Client: My target is an SH3b domain-containing protein from Streptomyces. Where does my nanobody sit on it?

Target: MITAAAAATLATSTLFVGPVPATAAGCGYEATTTVHLRSGPGSGYVSLGLLREGDRLGTPKAKRGGWWKTFTMDRTASGIKAGKTGWVKKPYLRKSVCMQLD

Starting nanobody: EVQLVESGGGLVQPGGSLRLSCAASGFTFSDYDMSWVRQAPGKGLEWIGTIYINGWDEYNPSLKSLVTISRDNSKNTLYLQMNSLRAEDTATYYCAAFRFSSSGGTKTVTVYWGQGTTVTVSS

Modelled complex:
């Protein structure tokens, strides 16, 4: 019921706590299971930490050998900080559901 | 007090270029992802692009070739460069700052919006 109005009717700066509209950010990806965020594109590269199911990742900017270079969009369940760049094995990612502007 | 103040709007000829700025204060700028969003008269909001805290950028595919977003964390300023402007690019342009958080599988976000700056593309 009380939705859409936040983005469309509020041109004046205020603090909002609520869902991010999809048109305010890209969709990105999320981890489908526990998987390493690695320093390079391969299972032999150093693990920077574990991603857990549902951890959000940005749209990748590099791809090599079934690995995607991406970044954590927010603090992961395992404690990796937002904005951490690394490589994830592609089959362990799915496209996130975008939040929509109302 | 949080402020986002867009500037650089105005009247521009078709085919022209324009650079918008968004000056931020009242929060730690480098901790927030920054977006540009526009609203043409009588239309809904249209996402232009986002530049993330790690410096990566992402664009609306329909606008990708026409716009470039950059940020300068030392000046707390977000920029939008627009080229080859057309009448359909006439809109109010807003910057937004947002920070994701996740709690028990629920995704939430803090969002600040600017007041907007108007760009008119007209002969």

Consultant: On a surface of strands and adjoining loops. The binder's CDR2 loop gathers around target Phe71 and Lys61, while CDR3 reaches target Arg56 and Met73. Numbering is sequential along each chain. Structures and outcomes alike come from computer prediction, not experiment.

Client: What does the first trial, Asp33Asn/Ile53Leu/Glu58Asn/Ala96Tyr in the binder, do?

Consultant: Predicted binding is improved, making this the best design so far. Leu53 keeps isoleucine's contacts with target Ala82 and Gly83 and adds Phe71. Asn58 loses glutamate's hydrogen bond to target Thr59, while Asn33 and Tyr96 only graze the surface. Fuller hydrophobic contact may help, but no substitution is isolated.

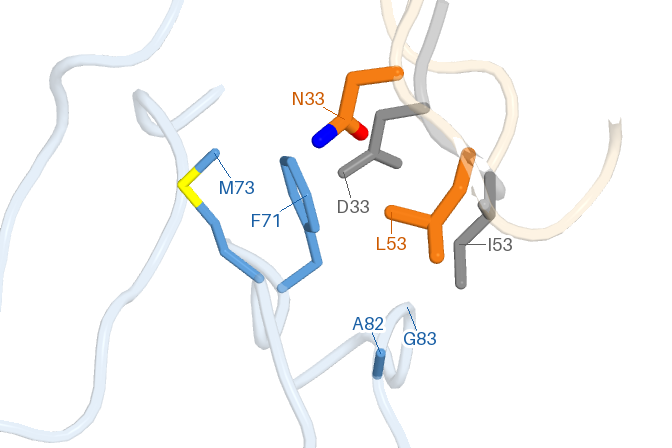
Ile53Leu and Asp33Asn, old side chains gray and new orange, with target Phe71, Met73, Ala82 and Gly83 in blue. Dashes in these pictures mark polar contacts in a single prediction; the text follows the consensus of the predictions, so the two can differ.

Client: Building on that, Tyr52Phe/Asn58Arg/Lys107Ile?

Consultant: It is predicted to bind worse. Ile107 still meets target Arg56 but loses lysine's hydrogen bond to the target Gly54 backbone, a possible cost. Phe52 keeps target Phe71 while trading Met73 for Ala25, and Arg58 gains no firm contact.

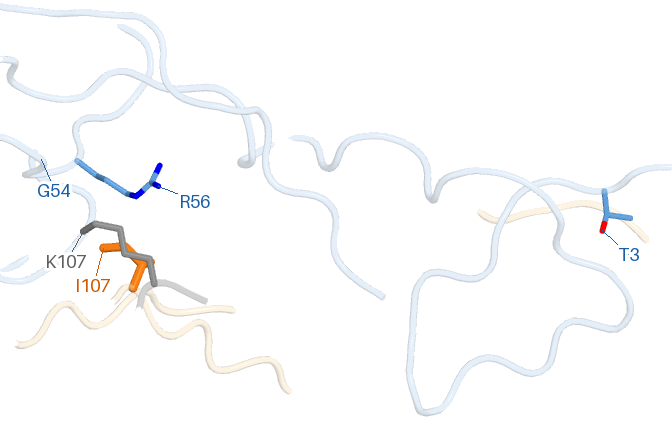
Lys107Ile with target Thr3, Gly54 and Arg56.

Client: And Leu53His/Phe100Met/Val109Met/Tyr112Glu?

Consultant: Predicted binding is greatly reduced, and the binder cannot be placed reliably. Phe100 in the best design so far lies against target Arg56, Met73 and Met99, and Val109 also meets target Met99. Flexible methionines may fit there less well.

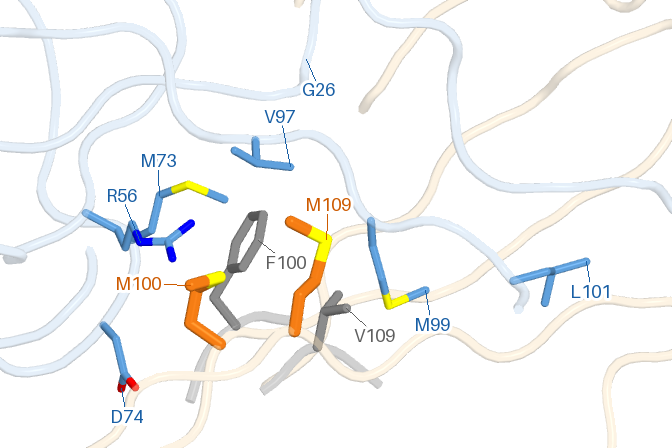
Phe100Met and Val109Met with target Arg56, Met73 and Met99.

Client: What about Trp56Thr/Phe100Asn/Val109Ala?

Consultant: This is a far poorer predicted binder, with no dependable pose. All three side chains shrink. Threonine probably cannot cover the patch that Trp56 spans, including target Lys61, Lys69, Phe71 and Thr85.

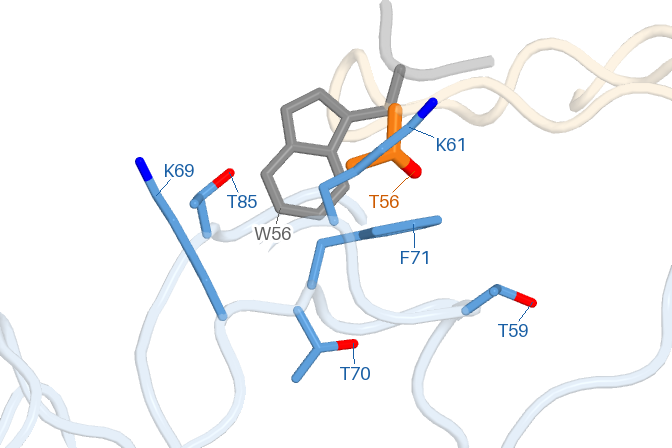
Trp56Thr, laid onto the earlier design's pose, with target Lys61, Lys69, Phe71 and Thr85.

Client: How does Leu53Glu/Tyr96Phe/Phe98Leu fare?

Consultant: It is much less likely to bind, by the model, and its contacts are uncertain. Glutamate may put an unpaired charge where leucine meets target Phe71, and the binder loses the Phe98 ring that rests on target Gly26.

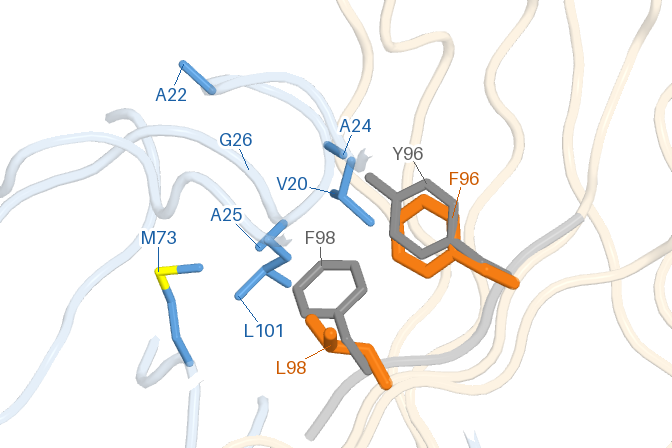
Tyr96Phe and Phe98Leu with target Ala25 and Gly26.

Client: And Leu53Trp/Asn54Trp/Tyr96Phe/Phe100Gln?

Consultant: These are predicted to weaken binding sharply, leaving no trustworthy placement. Two tryptophans might crowd target Phe71 and Gly83, while glutamine removes the ring beside target Met73.

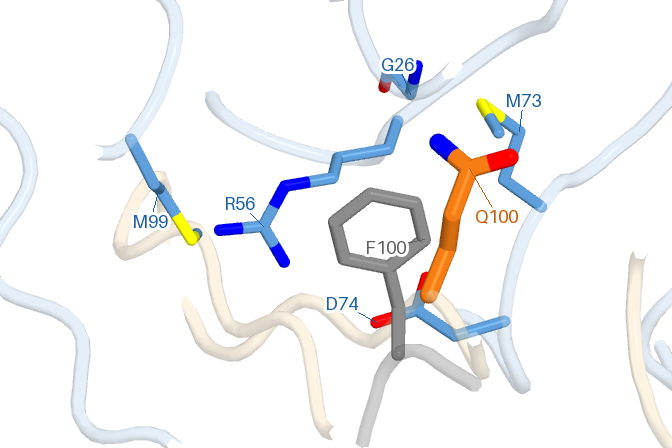
Phe100Gln, laid onto the earlier design's pose, with target Arg56, Met73 and Met99.

Client: What happens with Tyr52Leu/Tyr96Lys/Phe98Leu?

Consultant: Predicted binding is greatly reduced, and the pose is unresolved. Losing Tyr52's ring against target Phe71 and Met73, and Phe98's against target Gly26, may matter, since leucine is hydrophobic but lacks a broad, flat face.

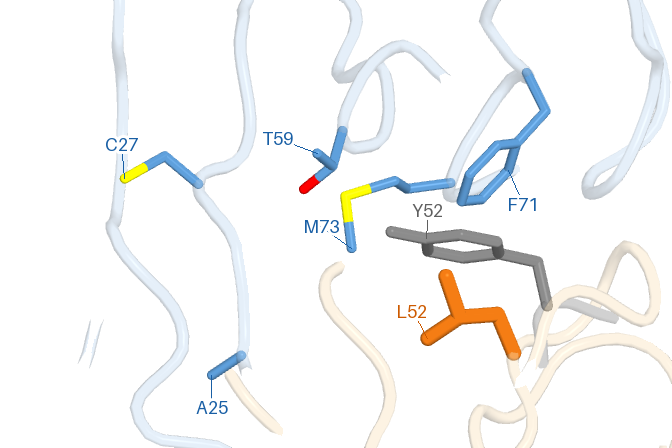
Tyr52Leu with target Thr59, Phe71 and Met73.

Client: What about Leu53Phe/Arg99Lys/Ser102Thr?

Consultant: It is a better predicted binder and becomes the best design so far. Phe53 keeps leucine's contacts and adds target Met73, whose sulfur-containing side chain suits an aromatic neighbour. Thr102 hydrogen-bonds to target Asp74, which serine only brushes. Either could contribute; binder position 99 makes no steady contact before or after.

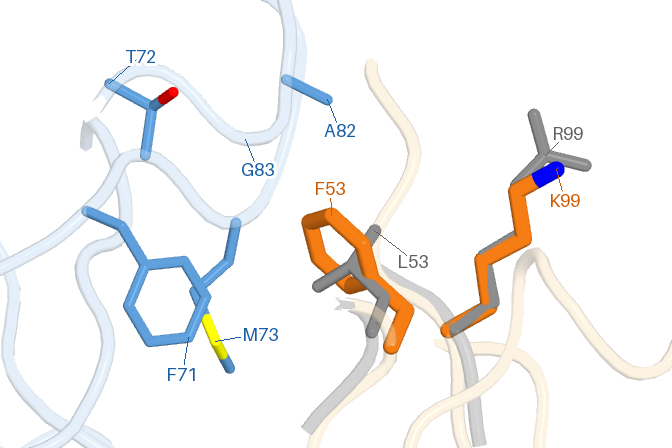
Leu53Phe and Arg99Lys with target Phe71, Met73, Ala82 and Gly83.

Client: From there, Tyr52Trp/Phe100Asp/Lys107Ile?

Consultant: Predicted binding is reduced. Trp52 loses tyrosine's hydrogen bonds to target Gly26 and Thr59, and Ile107 loses lysine's salt bridge to target Asp55. Asp100 gains a salt bridge to target Arg56 but leaves Met73 and Cys98. The new charge pair apparently cannot cover the losses.

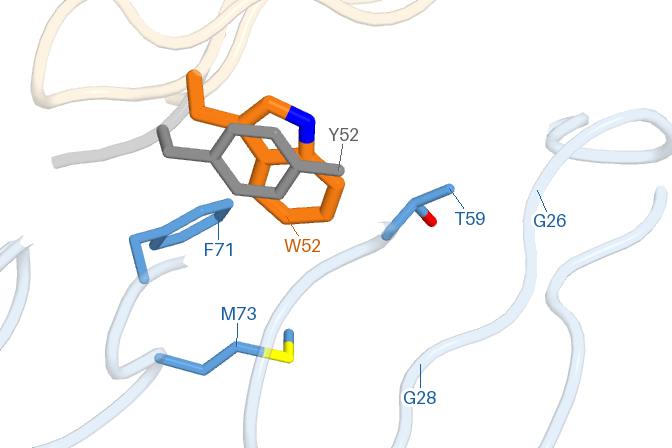
Tyr52Trp with target Gly26, Thr59, Phe71 and Met73.

Client: And Asn33Phe/Phe100Trp/Lys107Asp/Thr108Gln?

Consultant: It is predicted to bind far worse. Phe33 and Trp100 both contact target Met73, but Asp107 gives up the salt bridge to target Asp55, and binder Trp47 and Tyr52 leave target Gly26. The larger rings may displace the binder, though the contacts do not clearly explain so large a drop.

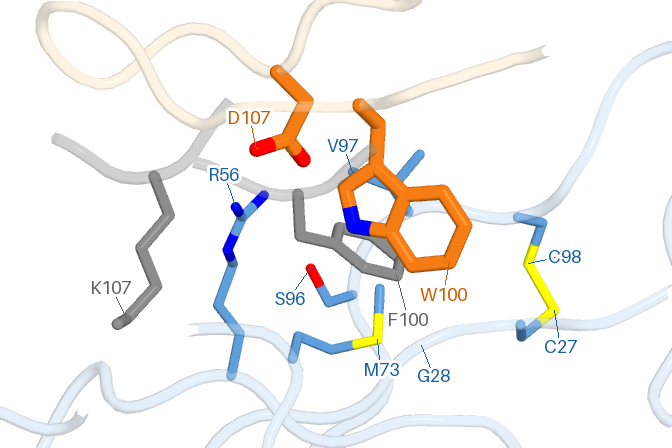
Phe100Trp and Lys107Asp with target Gly28, Arg56, Met73 and Val97.

Client: How about Phe53Val/Lys107Asp/Thr108Glu/Val109Met?

Consultant: By the model it is far less likely to bind, and no reliable arrangement emerges. Valine probably covers less of target Phe71 and Met73 than phenylalanine does, and the new acids may be repelled by target Asp55, lysine's former partner.

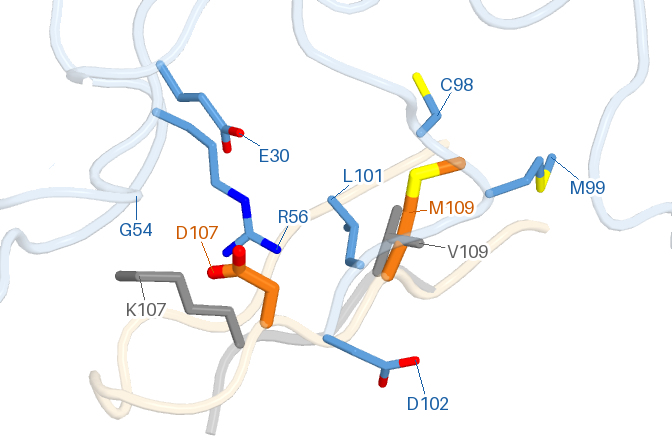
Lys107Asp and Val109Met, laid onto the earlier design's pose, with target Glu30, Arg56 and Cys98.

Client: What does Tyr52His/Phe53Leu/Asn54Tyr do?

Consultant: It is predicted to weaken binding greatly, with the new contacts undetermined. All three original residues touch target Phe71. Leu53 is tolerated earlier, so suspicion falls more on losing Tyr52's hydrogen bonds or adding Tyr54's bulk.

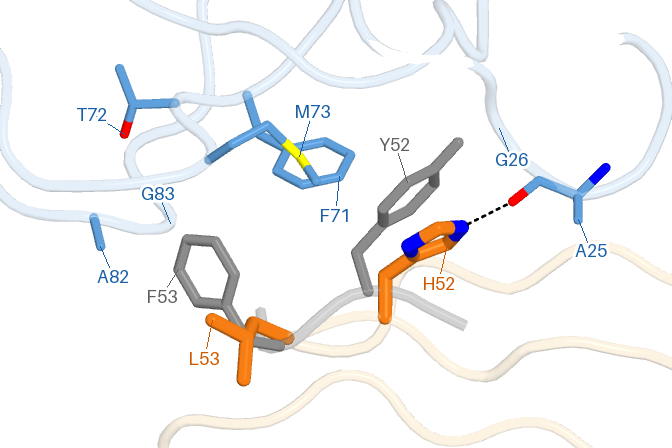
Tyr52His and Phe53Leu with target Gly26, Phe71 and Met73.

Client: And Asn33Pro/Asn58Thr/Tyr96Phe/Phe100Thr?

Consultant: That is a much poorer predicted binder. Thr100 hydrogen-bonds to target Arg56 but abandons Met73 and Cys98. Thr58 loses a hydrogen bond to target Thr59, and Pro33 may distort CDR1. Phe96's new contact with target Leu101 seems insufficient compensation.

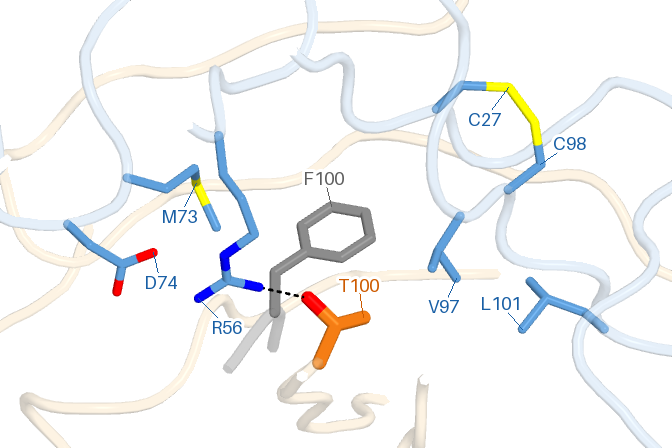
Phe100Thr with target Arg56, Met73, Val97 and Cys98.

Client: What about Trp56Phe/Phe98Ile/Ser101Asn/Val111Asp?

Consultant: Predicted binding is sharply reduced. Phe56 retains target Lys61 and Phe71 but no longer reaches Lys69, Thr70 or Thr85. Asp111 loses valine's hydrophobic contact with target Met99. Ile98 and Asn101 keep their predecessors' contacts, so the other two substitutions look likelier causes.

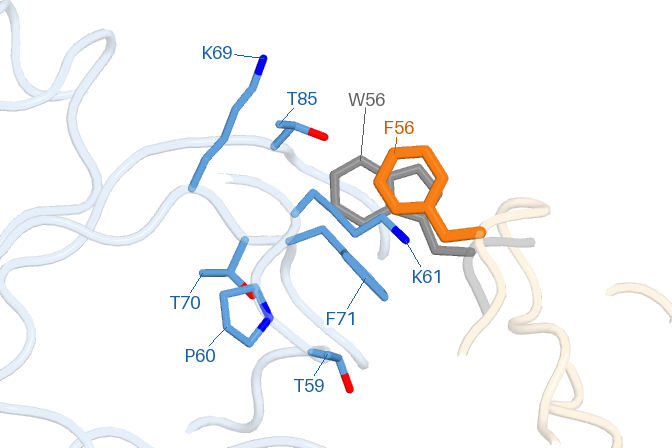
Trp56Phe with target Lys61, Lys69, Thr70, Phe71 and Thr85.

Client: How does Asn54His/Tyr96Val/Lys107Asn fare?

Consultant: It is predicted to bind better and becomes the best design so far. Asn107 trades the salt bridge with target Asp55 for a hydrogen bond to target Glu30 and contact with target Ser96 and Val97. His54 keeps target Phe71 and adds Gly83. Val96, like tyrosine, makes little contact, but its smaller size may permit the shift that brings binder Val37 and Trp47 against target Leu101.

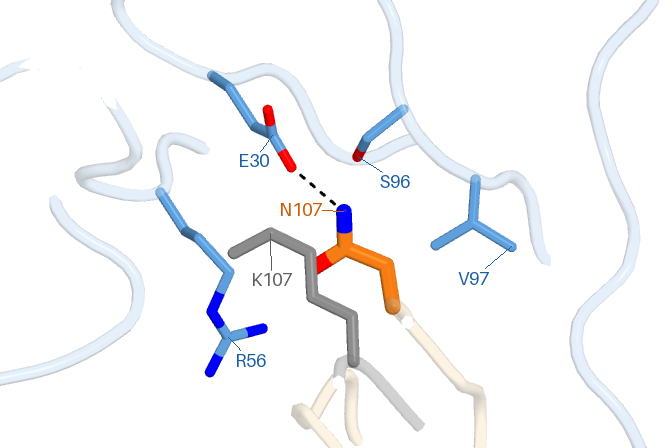
Lys107Asn, with the old binder laid onto the new pose, beside target Glu30, Ser96 and Val97.

Client: On that design, Phe53Val/Asn107Tyr/Val111Leu?

Consultant: It is predicted to bind much worse, without a credible pose. Valine removes the ring against target Phe71 and Met73, tyrosine may be too large to replace asparagine beside target Glu30, and leucine may fit target Met99 differently.

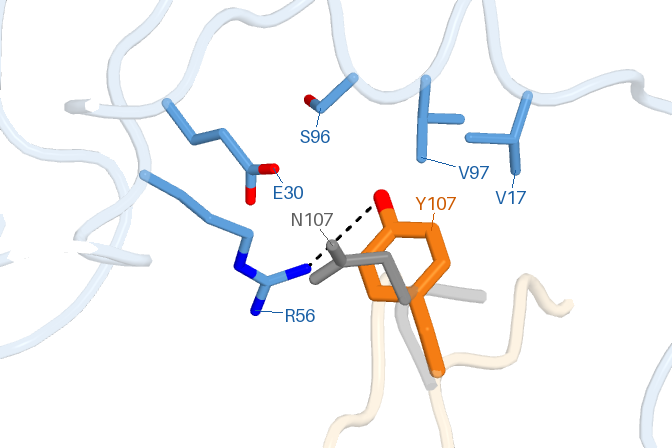
Asn107Tyr with target Glu30, Ser96 and Val97.

Client: Which design is best overall?

Consultant: The one from trial 15, a far better predicted binder than the start. It carries Asp33Asn/Ile53Phe/Asn54His/Glu58Asn/Ala96Val/Arg99Lys/Ser102Thr/Lys107Asn, and its interface is modelled with confidence.

Final nanobody: EVQLVESGGGLVQPGGSLRLSCAASGFTFSDYNMSWVRQAPGKGLEWIGTIYFHGWDNYNPSLKSLVTISRDNSKNTLYLQMNSLRAEDTATYYCVAFKFSTSGGTNTVTVYWGQGTTVTVSS

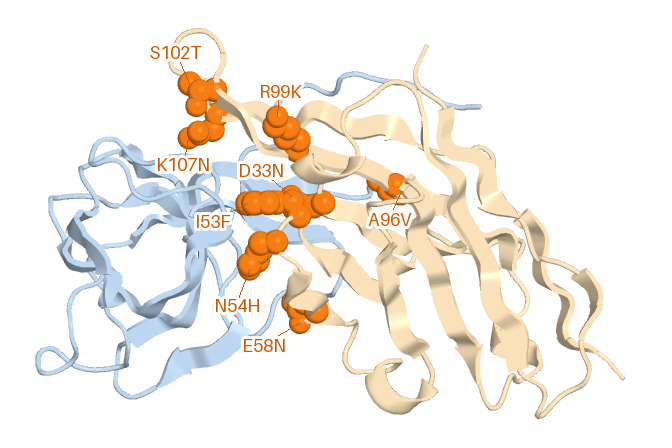
The final complex, target pale blue and binder pale orange, with side chains that differ from the start as orange spheres.

Client: So what does this target want from a binder?

Consultant: The predictions favor an aromatic CDR2 around target Phe71. Binder Tyr52 also hydrogen-bonds to target Thr59, Phe53 reaches target Met73, His54 meets target Gly83, and Trp56 spreads across target Lys61, Lys69 and Thr85. Beside them, binder Asp57 pairs with target Lys61.

In CDR3, they favor Phe100 against target Met73, hydrophobic Phe98, Val109 and Val111 around target Met99, and a small polar Asn107 facing target Glu30. Nonpolar framework residues gather around target Leu101.

They disfavor shrinking the rings at binder positions 53, 56 and 98, replacing Tyr52 or Phe100 even with other aromatics, and trading hydrophobic coverage for charge. Every trial combines substitutions, so these preferences remain inferences rather than isolated effects.